A minibinder against pilin, edit by edit

A histidine sits among the aspartates and glutamates of a loop in pilin from Pseudomonadota, the target of this 69-residue minibinder. Nearby runs a strand of alternating leucines and threonines. All the structures and binding outcomes described here are computed, and none comes from a measurement.

Target sequence: MKHPLTLALAFVSLSSAIAMADATVQIVNQSGWELHEIYFSPASQDNWGEDHLGEDVLEQGDSLTLTGVESGNWDIRLVDEDGDECTLEDVHITESEQWVVTEDDLLGCQAATD

Starting binder sequence: MSARERELVVDTIRRRIPGAEDIEPVLVDDRRDYRVYEFSGILRRRLVRGLLYLYKDGNVRALGYRILR

Predicted starting complex, target first:
Amino acid sequence: MKHPLTLALAFVSLSSAIAMADATVQIVNQSGWELHEIYFSPASQDNWGEDHLGEDVLEQGDSLTLTGVESGNWDIRLVDEDGDECTLEDVHITESEQWVVTEDDLLGCQAATD
Amino acid sequence: MSARERELVVDTIRRRIPGAEDIEPVLVDDRRDYRVYEFSGILRRRLVRGLLYLYKDGNVRALGYRILR
């Protein structure tokens, strides 16, 4: 007679605690362009929220670390040194992640942004 | 900003960035529901700079920082 115990054991203890932690998101600029503005806002907001760079610039090879990112959907907007915009809406974030922005990623996103 | 507000802001940043020292915040925007603080600090001997978006009830709306090279 097979025991159903083996099916239940793997799920109970791990998933509940880890799923509640806020994420850390690291944006790494490897695009070859300076990033002058970075917005990171919950998708539920009607506006873009906060420029996380202020008057500073994220240069090639530098990174921005965002803490306390709740699980959910987020809108992201990048503006480079020429004022060209890359907009990503409804990005699903459930755990900590690193986003390396390459030249191809940035230029492709800008071409797709109105 | 007041000395009490400054202490609250510094404590908030320290809780979110363990090990951060010499935190110097400056109020840069005051919006209806939250304030925006620019800050500098030292993390493991490296200079950091960031922004804290703090709701007026004391909850953190957003916090991000860079390690300067």
């Amino acid at each position: 007679m097979k025991h159903p115990l083996t099916l239940a054991l793997a799920f109970v203890s791990l998933s509940s605690a880890i799923a509640m932690a806020d994420a850390t998101v690291q944006i790494v600029n490897q695009s070859g362009w300076e990033l002058h503005e970075i917005y990171f806002s919950p998708a539920s907001q009607d506006n873009w929220g906060e420029d996380h760079l202020g008057e500073d610039v994220l240069e090639q090879g530098d990174s921005l670390t965002l803490t306390g990112v709740e699980s959910g959907n987020w809108d992201i907007r990048l503006v480079d040194e020429d004022g060209d915009e890359c907009t990503l809406e409804d990005v699903h974030i459930t755990e900590s992640e690193q986003w390396v922005v390459t030249e191809d990623d940035l230029l492709g996103c800008q071409a797709a942004t109105d | 900003m007041s000395a009490r507000e400054r202490e609250l802001v510094v404590d908030t940043i320290r809780r979110r960035i363990p090990g951060a020292e010499d935190i110097e915040p400056v109020l840069v925007d005051d919006r209806r529901d939250y304030r925006v603080y620019e800050f500098s600090g030292i993390l493991r001997r490296r200079l950091v700079r960031g922004l804290l978006y703090l709701y007026k009830d004391g909850n953190v709306r957003a916090l991000g920082y860079r390690i300067l090279r």

At the start, the binder's fourth strand pairs with that target strand, with backbone hydrogen bonds from binder L63 and Y65 to target T67 and T65. The binder's third strand lays L51 and Y53 against the histidine, target H52, and its R49 forms a salt bridge with target D56. Each variant is compared with the parent sequence, meaning the best design so far.

The first variant carries R61L, on the fourth strand, and it ranks worse. The arginine only grazes target Q45, and the leucine variant cannot be placed on the target with confidence, so the contacts offer little explanation. R61 stays.

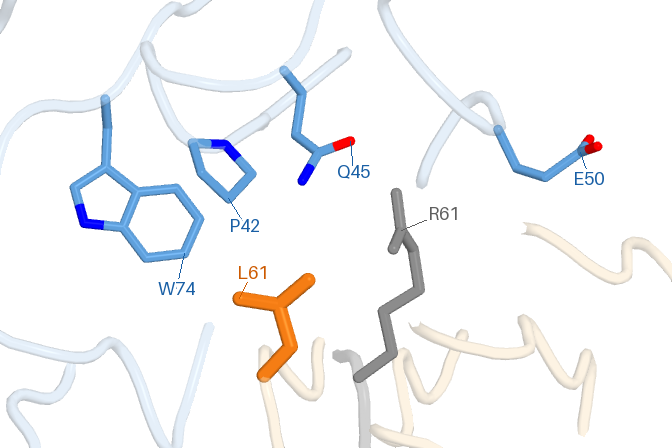
R61L is shown with the old side chain in gray, the new one in orange, and target P42, Q45, E50 and W74 in blue. Throughout, dashed lines are the polar contacts of just the one model drawn; some don't hold up in repeat predictions, and the text doesn't count them.

With R66I, farther along the same strand, predicted affinity rises sharply. The arginine forms a salt bridge with target D56 and rests against target L58 and L64. Isoleucine gives up the bridge but lies against all of these residues, while binder Y65 loses contact with target T67. A compact hydrophobic side chain probably suits this leucine patch better than a long, charged one. The edit enters the parent sequence.

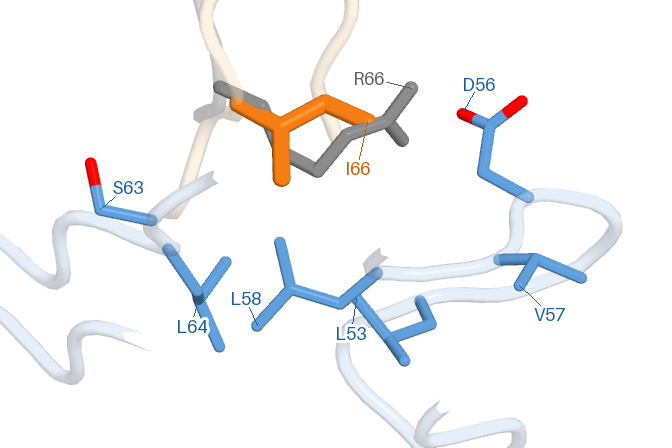
R66I is shown beside target L53, D56, L58 and L64.

I66K returns a positive charge to that position and ranks worse. Lysine keeps contact with target L58, hydrogen bonds to the backbone of V57 and forms a salt bridge with D62, but it loses isoleucine's packing against D56 and L64. Polar contacts must compete with water, and these apparently do not repay the lost packing. I66 is kept.

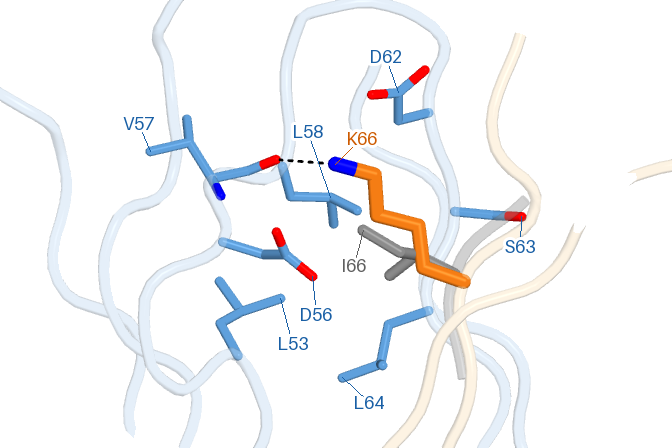
I66K appears with target D56, V57, L58, D62 and L64.

On the binder's first helix, R16Q ranks better. Where arginine only brushes target T67 and G68, glutamine hydrogen bonds to T67 and to the backbone of G68. The binder also shifts: its L51 meets target E50, and its Y53 touches target G49 and bonds to the E50 backbone. Binder R31 loses a salt bridge with E50, and binder L63 loses a hydrogen bond to T67 while keeping its strand pairing. The gain may come from the glutamine's bonds, the new seating or both. R16Q is carried forward.

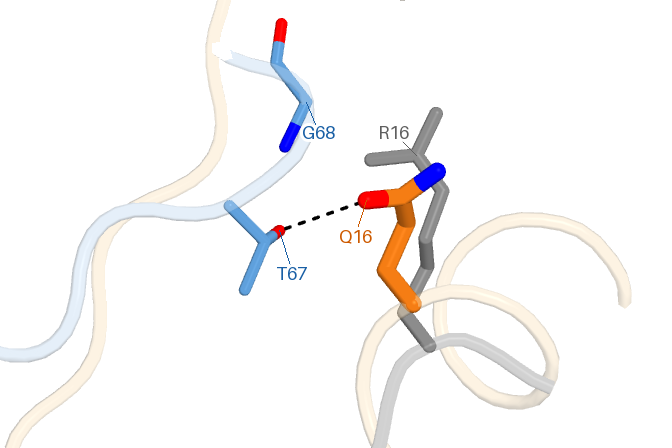
R16Q is drawn next to target T67 and G68.

R61L is now made in this new parent sequence, and predicted affinity falls. In the shifted complex, the arginine hydrogen bonds to target S41 and Q45 and leans on P42. Leucine holds no lasting contact, and binder Y53 leaves target G49. The likely cost is the loss of a long side chain able to reach and bond to these polar residues, and the edit is dropped.

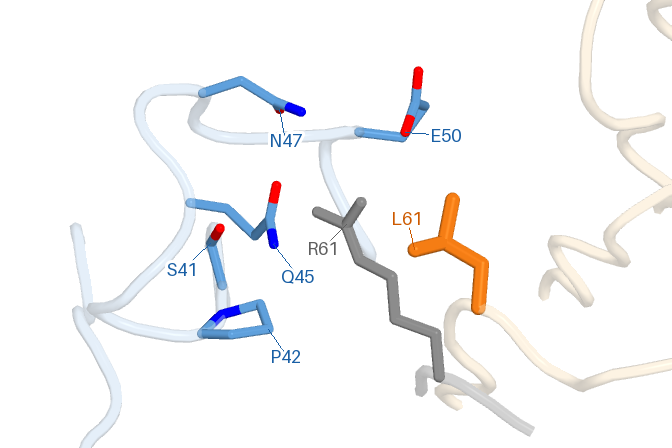
R61L is shown with target S41, P42, Q45, N47 and E50.

The variant with G64S, in the middle of the fourth strand, ranks worse. Glycine makes only glancing contact with target H52, L64, T65 and L66. Serine bonds to H52 and presses against H52, L64 and L66, but binder L51 and Y53 lose the contacts with target G49 and E50 that came with the shift. Even a small side chain may disturb the seating here, and the glycine remains.

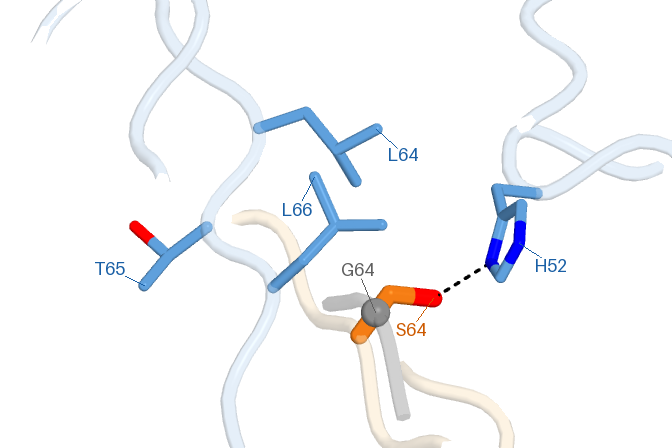
G64S sits among target H52, L64, T65 and L66.

Predicted affinity falls steeply with Y34K, on the second strand. The tyrosine skims target N47, and the lysine skims Q45. Elsewhere, binder R31 regains its bridge to target E50, while binder Y53 comes off target H52 and binder R61 off target P42. The contacts at position 34 do not explain so large a fall, though the ring may help to hold other binder side chains in place. Y34 is retained.

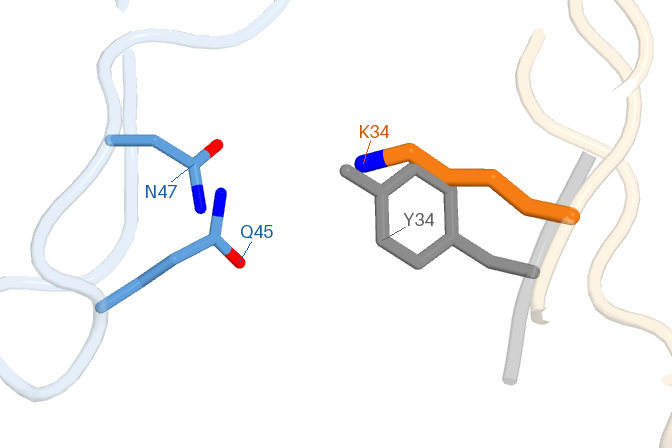
Y34K is pictured near target Q45 and N47.

I66T, back on the fourth strand, ranks far worse. Isoleucine lies against target D56 and L64 in the parent sequence, whereas threonine keeps only L64. Binder Q16 also loses its bond to target G68, and binder Y53 its contact with target G49, although binder D29 moves clear of the like-charged target E50. Threonine branches as isoleucine does but is smaller and more polar, which suggests that hydrophobic bulk matters here. The isoleucine stays.

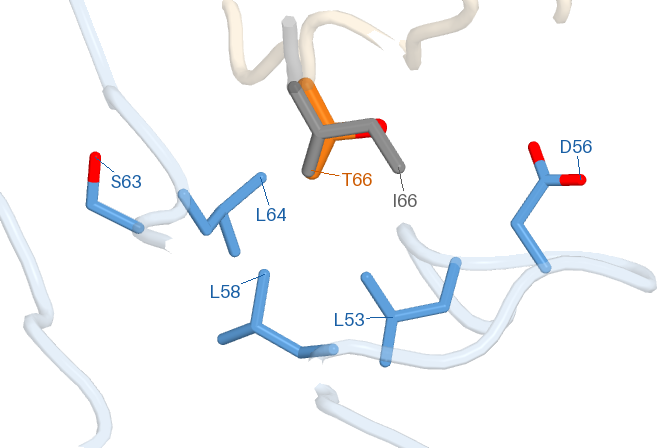
I66T is shown against target L53, D56, L58 and L64.

R61F puts an aromatic ring on the fourth strand, and the variant ranks worse. Phenylalanine preserves the arginine's packing against target P42 but cannot replace its hydrogen bonds to S41 and Q45. Binder L51 and Y53 also lose their packing against target E50 and G49, respectively. Together with the leucine variants, this suggests that arginine's polar tip contributes, and R61 is kept.

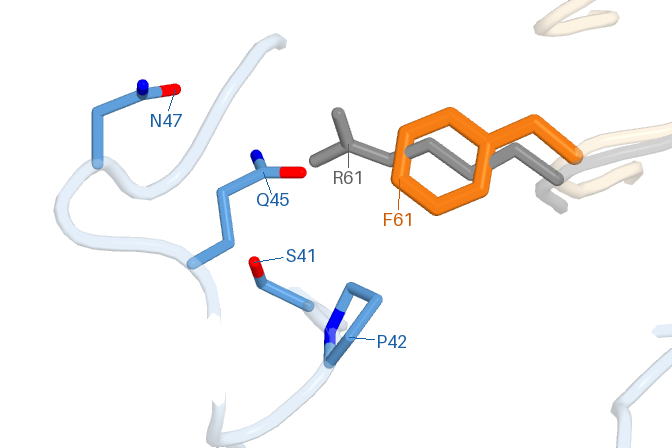
R61F appears beside target S41, P42, Q45 and N47.

Y55S, on the third strand, leaves predicted affinity about level. Neither side chain has a persistent contact with the target. Binder R31 gains a bridge to target E50 and binder R69 meets target D62, while binder Q16, Y53 and R61 lose contacts with target G68, G49 and P42, respectively. These changes may offset one another or simply matter little. The parent sequence is unchanged.

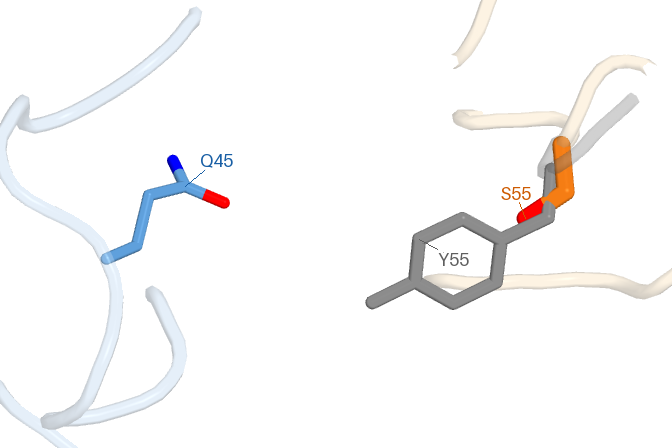
Y55S is drawn with target Q45.

L68H, at the end of the fourth strand, ranks far worse. The leucine is only just in touch with target D56, and the histidine variant yields no reliable model of the complex. The leucine might support the binder's own fold, but the contacts do not reveal the cause. The edit is set aside.

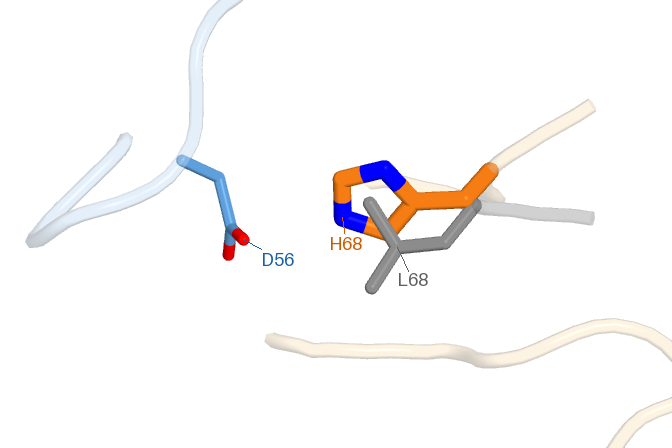
L68H is shown near target D56, with the variant laid onto the pose of the parent sequence.

A62K, also on the fourth strand, brings a large fall in predicted affinity. Alanine lightly touches target T67. Lysine reaches the backbone of target F40 with a hydrogen bond and lies against H52, while binder Y53 loses its packing against H52 and G49, and binder Q16 its bond to target G68. The long side chain plausibly crowds the tyrosine away from the histidine. A62 stays.

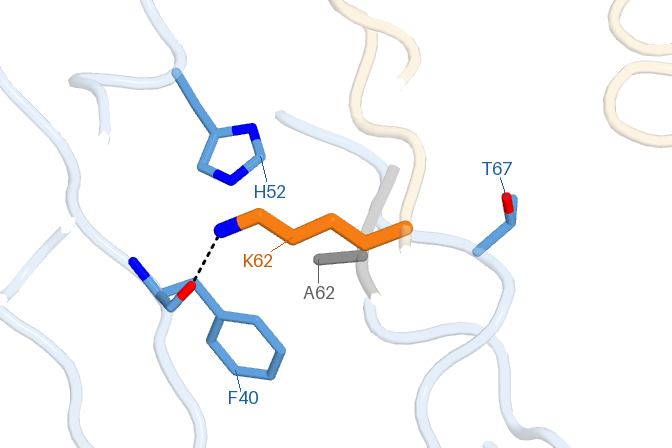
A62K is pictured with target F40, H52 and T67.

E38R reverses a charge on the second strand and ranks far better. The glutamate, close to target D56 in the starting design, has no stable target contact in the parent sequence. Arginine hydrogen bonds to the backbone of target D51. Binder V28 now rests on target E50, while binder Y53 gives up packing against G49 and E50. Both the new bond and the switch to a positive charge beside an acidic loop probably help. E38R joins the parent sequence.

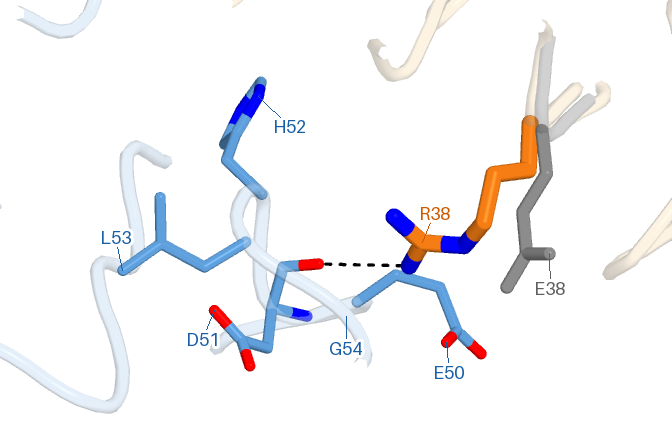
E38R is shown along target E50, D51, H52, L53 and G54.

With L63M, on the fourth strand, predicted affinity falls. Methionine keeps leucine's backbone pairing with target T67. Binder R38 gains a bond to the backbone of target H52, but binder Q16, V28 and Y53 lose contacts with target G68, E50 and H52, respectively. Since the pairing survives, leucine's shape may matter for positioning its neighbors. L63 is retained.

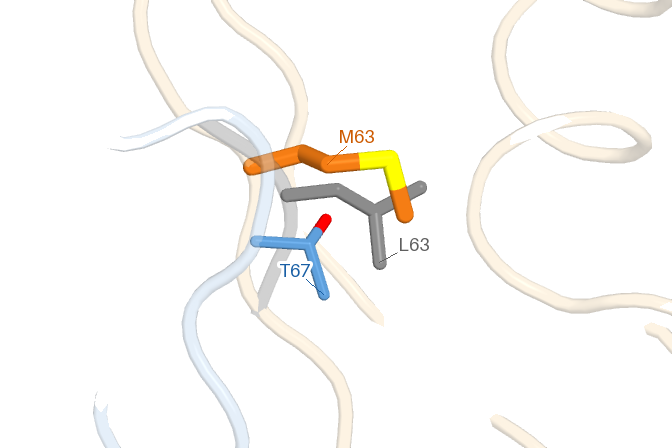
L63M is drawn opposite target T67.

L63K, at the same position, ranks far worse. The backbone pairing again persists, but binder Q16 loses its bonds to target T67 and G68, and binder Y53 parts from target H52. A charge seems to disturb this region more than methionine's change of hydrophobic shape does. The leucine stays in place.

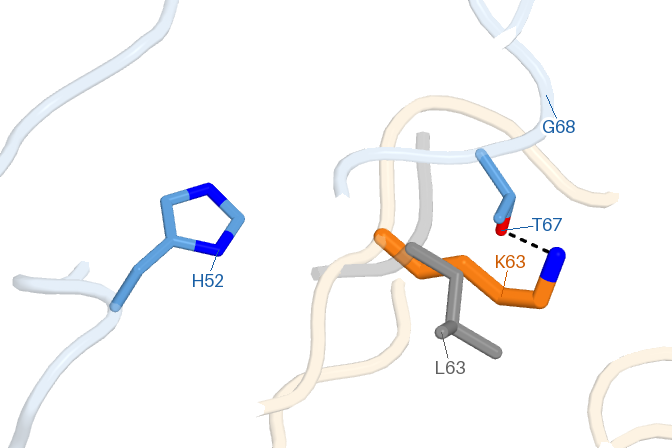
L63K appears with target H52, T67 and G68.

The variant carrying L51D, on the third strand, ranks worse. Leucine lies across target E50 and H52, whereas aspartate touches and hydrogen bonds to H52 but leaves E50. Binder R38 trades its bond to target D51 for one to the H52 backbone and a salt bridge with D56. Binder Y53 replaces V28 against target E50, and binder Q16 loses target G68. A negative charge beside the acidic loop likely costs more than the new contacts return, and L51 is kept.

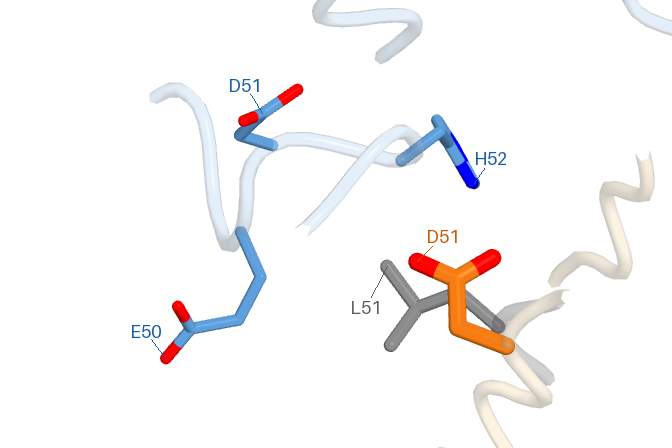
L51D is shown beside target E50, D51 and H52.

The best design of the series combines R16Q, E38R and R66I. It ranks far better than the start, and its interface is predicted with confidence.

Final binder sequence: MSARERELVVDTIRRQIPGAEDIEPVLVDDRRDYRVYRFSGILRRRLVRGLLYLYKDGNVRALGYIILR

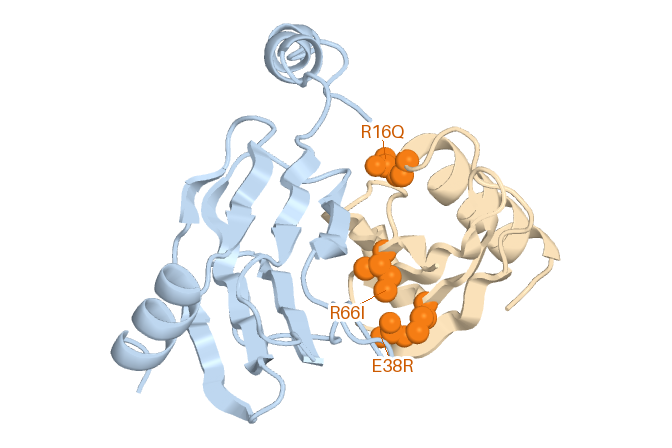
The whole final complex is shown with the target in pale blue, the binder in pale orange and the side chains from R16Q, E38R and R66I as orange spheres.

The predictions favor a binder that pairs a strand with target T65 and T67, through the backbone of binder Y65 and L63. Along that strand they prefer isoleucine at 66 against target L64 and D56, leucine at 63, and small residues at 62 and 64, with A62 finally resting on target F40 and W74. Hydrogen-bonding side chains suit the flanks, where binder Q16 reaches target T67 and G68, and binder R61 reaches target Q45.

At the acidic loop, the predictions favor covering target H52 with the hydrophobic surfaces of binder L51 and Y53, and placing arginines at 38 and 49 toward target D51 and D56. They disfavor acidic residues at binder positions 38 and 51, charged or polar residues at 66, and hydrophobic replacements at 61. Positive charge is favored only in particular places, since lysine at 34, 62, 63 or 66 lowers predicted affinity. The predictions also favor keeping binder Y34 and L68, even though both make little contact with the target.